The target is a bacterial RelE/StbE replicon stabilization toxin: MTWTVEWDDRARRELRQLDQQVQRDVLKYFSGRIATGKDPRSFGKPLQHELQGLWRYRIGNYRAICHIDNDHLVVLVVAIGHRRQVYQ

The starting binder is a nanobody, numbered sequentially along its chain: QVQLVESGGGSVQAGGSLRLSCAASGVTDRILYMGWFRQAPGKQREFVAAINLIGGTTYYADSVKGRFTITRDNAKNTMYLQMDSLKPEDTAVYYCNALLTDRDATVTSYWGQGTQVTVSS

The site spans a partly hydrophobic strand surface on the target (Leu54, Ile65, His67, Val78 to Ile80), the Leu47 to Gly53 loop, and a rim bearing Arg10, Arg63 and Arg84. Every structure and effect reported here rests on computation rather than measurement. Each variant is built on and compared with the incumbent, the best design so far.

The I54D substitution reduces predicted affinity for the target. Ile54 in CDR2 rests against target Val78, whereas the variant cannot be placed reliably. Burying a carboxylate against a nonpolar side chain is probably costly.

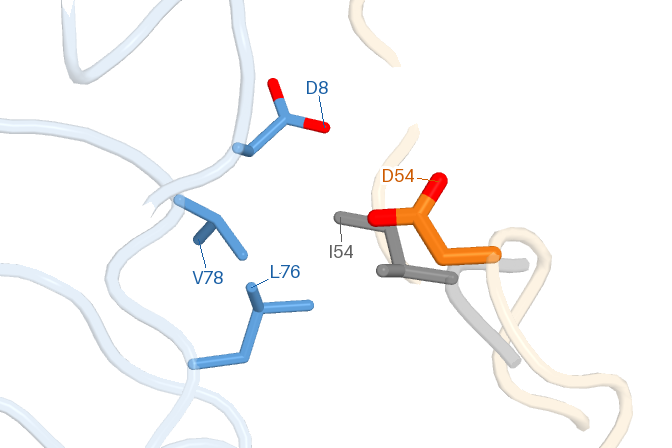
I54D overlaid on the incumbent's pose, with the old side chain gray, the new one orange, and target Asp8, Leu76 and Val78 blue. Throughout, dashed lines are the polar contacts of just the one model drawn; some don't hold up in repeat predictions, and the text doesn't count them.

With R30Y, Y59P, A105E and S109V, predicted binding goes down. Tyrosine cannot keep the salt bridge from CDR1 Arg30 to target Glu14, and proline removes the CDR2 ring lying along target Leu51 to Gly53. No dependable pose emerges, and the four effects cannot be separated.

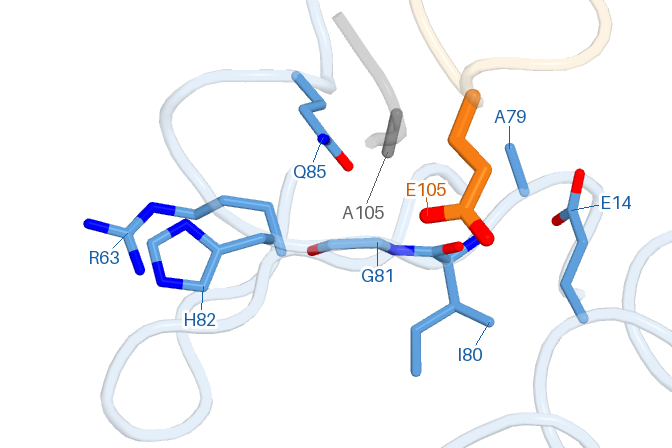
A105E near target Arg63, Ala79 and Ile80.

The A105Q change hurts modelled binding. Ala105 in CDR3 nestles against target Arg63, Ala79 and Ile80, with its backbone hydrogen-bonded to Arg63. Glutamine leaves the pose uncertain, perhaps because it is too long.

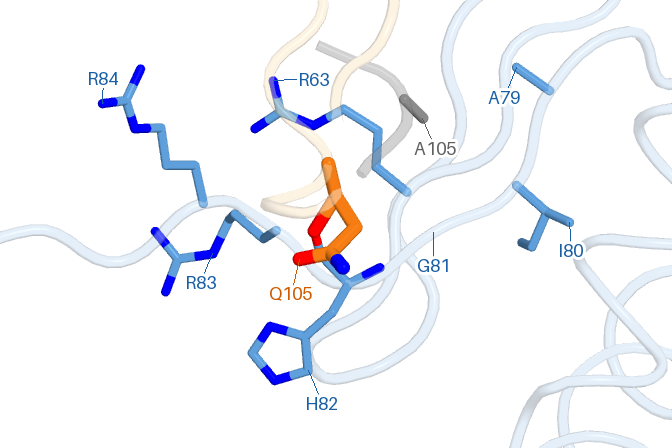
A105Q beside target Arg63 and Ala79 to Arg84.

The A105K substitution lowers expected affinity. The alanine's close contacts again give way to an unresolved pose. Since both neutral and positive side chains lose here, size is a likelier cause than charge.

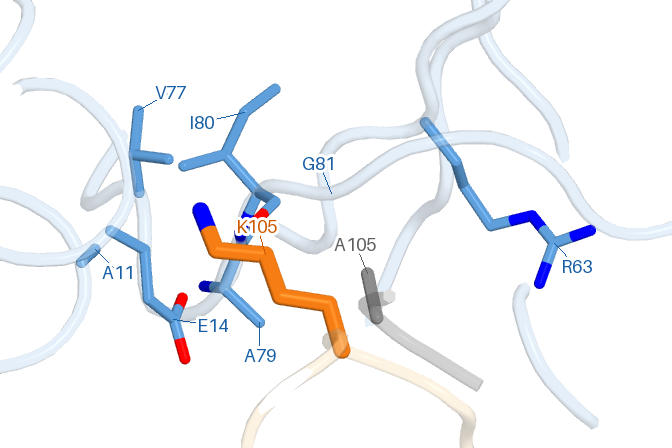
A105K overlaid on the incumbent's pose, near target Arg63, Ala79 and Ile80.

For L32N, Y59E, D104N and T106R, computed binding falls. Polar groups replace CDR1 Leu32, which touches target Val78, and the Tyr59 ring, while CDR3 Asp104 gives up the charge that pairs with target Arg84. Lost packing may contribute, but the new contacts are too uncertain to tell.

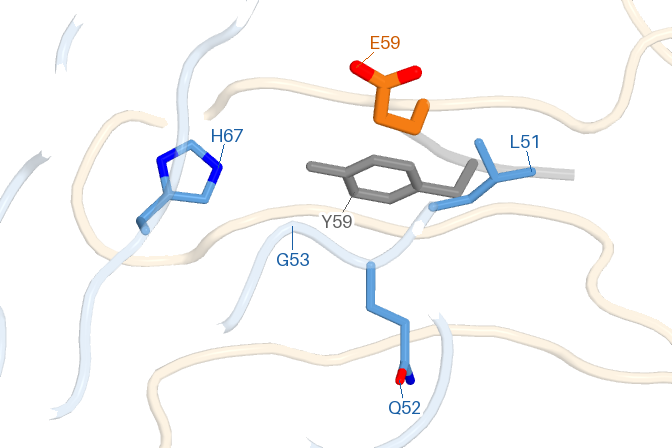
Y59E beside target Leu51, Gln52, Gly53 and His67.

The combined Y59F, L99A, T101D and S109R change hurts predicted binding. Tyr59 loses its hydroxyl. In CDR3, the leucine against target Gln48 is shortened, and charges replace residues near target Ala79 and Gln48. Without a trustworthy pose, no single mutation can be blamed.

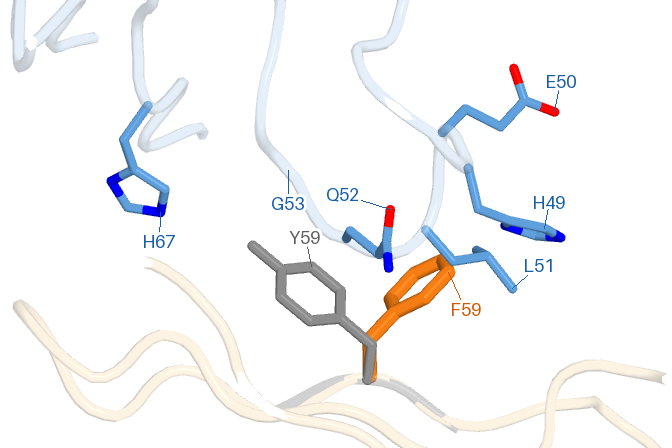
Y59F overlaid on the incumbent's pose, near target His49 to Gly53.

The Y59R and L99R substitutions reduce modelled affinity. Both original residues lie against the target's Leu47 to Gly53 loop, and the variant finds no clear placement. Flexible, charged arginines may be poor replacements for aromatic and aliphatic packing.

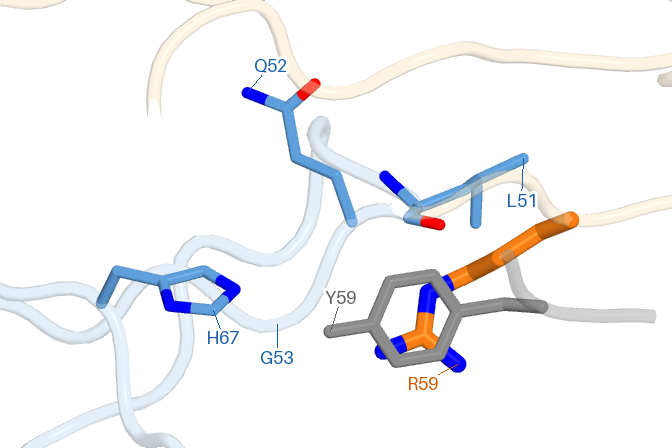
Y59R near target Leu51, Gln52, Gly53 and His67.

With N52L, L53R, D104N and S109N, predicted binding goes up. The pose shifts, and in CDR3, Asn104 trades the salt bridge with target Arg84 for a hydrogen bond to the His82 backbone, while Asn109 bonds to target Gln48, which serine only grazed. In CDR2, Leu52 keeps the packing against target His67 without the hydrogen bond, and Arg53 approaches the like-charged target Arg10. Binder Asp29 gains a backbone bond to that arginine, and binder Tyr33 leaves target Gln52. The new hydrogen bonds may outweigh the losses, and all four mutations are carried forward.

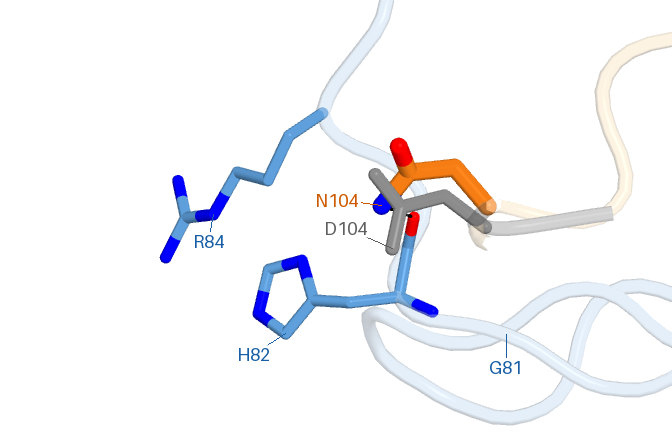
D104N beside target Gly81, His82 and Arg84.

The I54V and G55N change in CDR2 helps computed binding. In the shifted pose Ile54 packs against target Asp8, while valine contacts both Asp8 and Val78. Asn55 brushes target His67 and Leu76, where glycine had no lasting contact. Although binder Val107 loses target Ile65, CDR2 seems to fit the strands more closely, and the pair joins the incumbent.

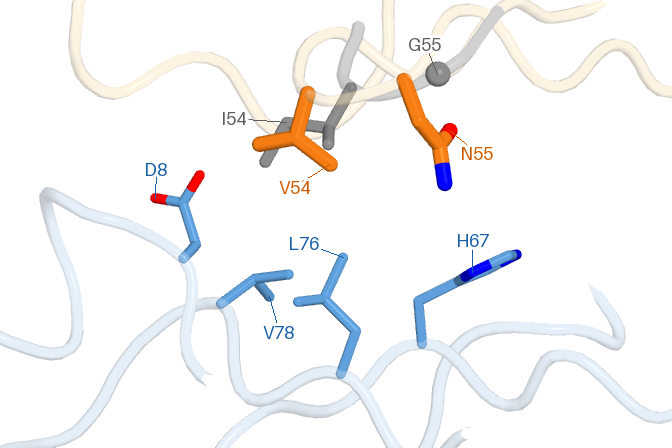
I54V and G55N with target Asp8, His67, Leu76 and Val78.

The T106R substitution in CDR3 greatly enhances predicted affinity. Thr106 hydrogen-bonds to target Arg63, whereas arginine reaches the backbone of target Arg83. Binder Arg103 gains packing against target Tyr87, and binder Asn104 and Asn55 gain hydrogen bonds to the target's Gln85 backbone and His67, respectively. These additions apparently outweigh the like charge near Arg63 and the loss of binder Ala105's backbone bond. Arg106 is retained.

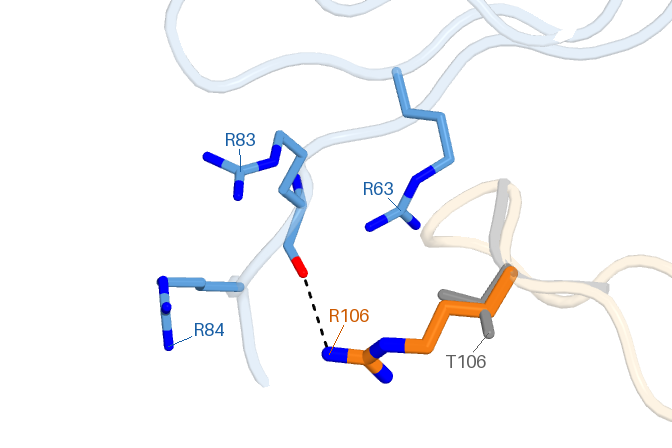
T106R among target Arg63, Arg83 and Arg84.

With R30P in CDR1, expected binding drops sharply. Proline replaces a like-charge approach to target Arg10 with packing, which looks favorable locally. However, binder Arg103 and Asn104 both leave target Tyr87, and Asn104 loses its bond to target Gln85. Proline's backbone constraint may alter how the neighboring CDR3 sits.

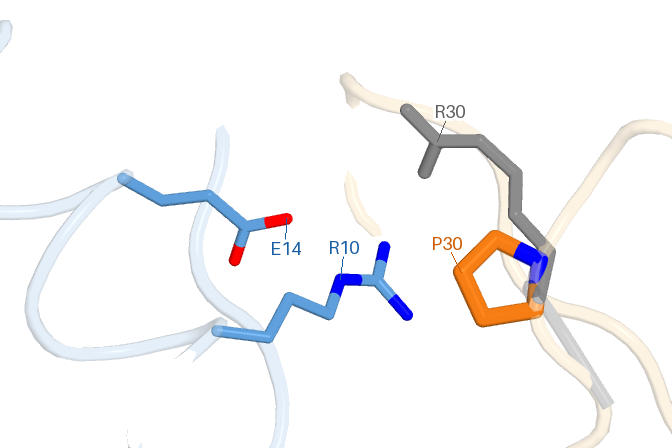
R30P near target Arg10 and Glu14.

The R53W and N104D change badly hurts modelled binding. Neither residue at binder position 53 holds a steady contact. Asp104 restores the salt bridge to target Arg84 but loses the bonds to the His82 and Gln85 backbones and the packing against His82 and Tyr87. Unlike asparagine, aspartate has no side-chain hydrogen bond donor, which could explain the loss, though the tryptophan may contribute.

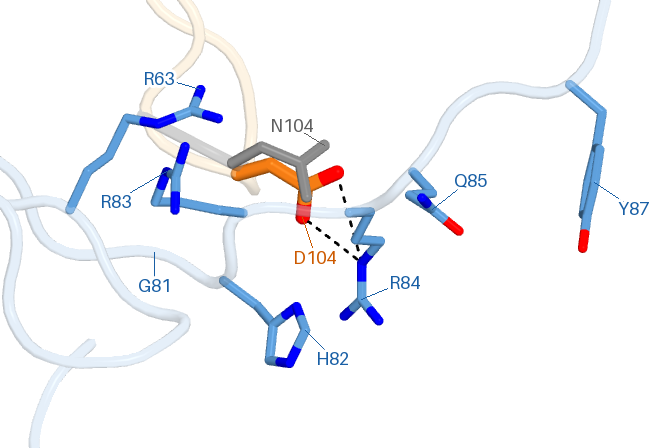
N104D with target Arg63, His82, Arg84, Gln85 and Tyr87.

The R103V substitution in CDR3 reduces computed affinity. Both side chains touch target Tyr87, and the only new feature is binder Arg53 nearing target Arg10. The longer arginine may cover the ring better, but the contacts do not settle this.

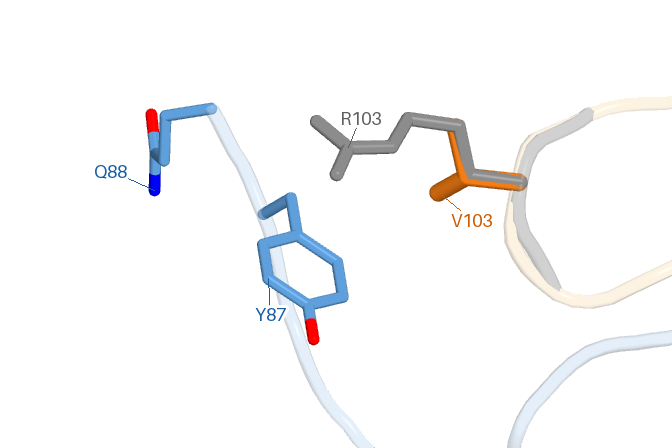
R103V beside target Tyr87 and Gln88.

For Y33A in CDR1 and T101A in CDR3, predicted binding rises. The alanines only skim target Leu51 and Ala79, against which the larger residues packed. Binder Val107 regains target Ile65, while binder Tyr59 loses a hydrogen bond to target His67 and binder Asn104 loses packing against target His82. Smaller side chains may let the loops settle, although the contacts offer no clear explanation. Both alanines enter the incumbent.

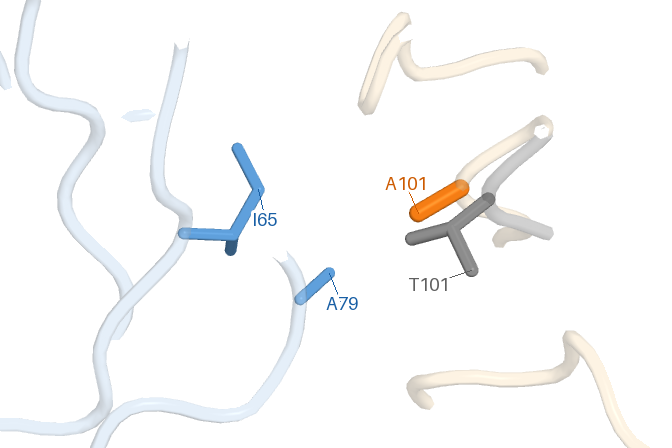
T101A near target Ile65 and Ala79.

The A33V change strongly hurts expected binding. Valine packs more fully against target Leu51 than alanine does, yet binder Asn104 loses target Gln85 and Tyr87. Those contacts coexisted with the larger Tyr33 in an earlier incumbent, so branching near the backbone may matter more than size.

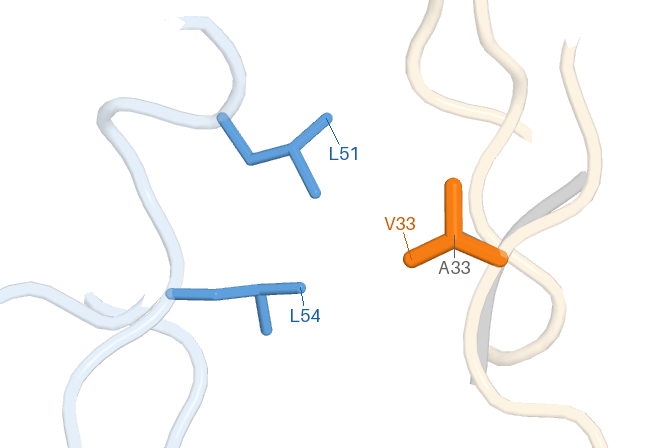
A33V beside target Leu51 and Leu54.

The L32W, R53K, R103I and N104S substitutions greatly reduce predicted affinity. Bulky tryptophan replaces a leucine lightly touching target Leu47, Ile65 and Val78, and serine removes the Asn104 amide. Crowding and lost hydrogen bonds are both plausible, but the variant has no reliable pose to distinguish them.

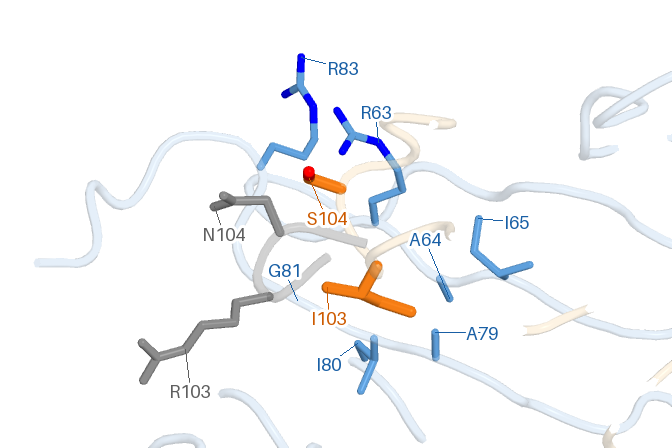
R103I and N104S overlaid on the incumbent's pose, near target Arg63, Ile80 and Arg83.

The best design, predicted to bind far better than the start, carries Y33A, N52L, L53R, I54V, G55N, T101A, D104N, T106R and S109N: QVQLVESGGGSVQAGGSLRLSCAASGVTDRILAMGWFRQAPGKQREFVAAILRVNGTTYYADSVKGRFTITRDNAKNTMYLQMDSLKPEDTAVYYCNALLADRNARVTNYWGQGTQVTVSS

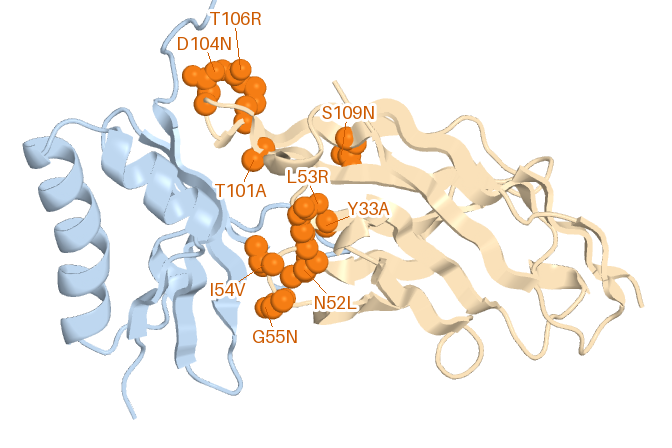
The final complex, with the target pale blue, the binder pale orange and the mutated side chains as orange spheres.

The predictions favor a CDR3 that engages the target from His82 to Tyr87. Binder Asn104 supplies a neutral amide for bonding to the target backbone, Arg103 a long side chain against target Tyr87, and Ala105 a small one beside target Arg63 and Ile80. Binder Arg106 gives the only gain traced to one mutation, despite the positive charge nearby.

Elsewhere, the favored binder places aliphatic Leu52, Val54 and Val107 on the target's strands, polar Asn55 at target His67, aromatic Tyr59 against target Leu51, and Arg30 opposite target Glu14, with alanines at 33 and 101 supported as a pair. The predictions disfavor proline at binder position 30, valine at 33 or 103, aspartate at 54 and long side chains at 105. Adding acids to match the target's arginines finds no support, and a local gain in packing appears not to repay the loss of CDR3's hold on target Gln85 and Tyr87.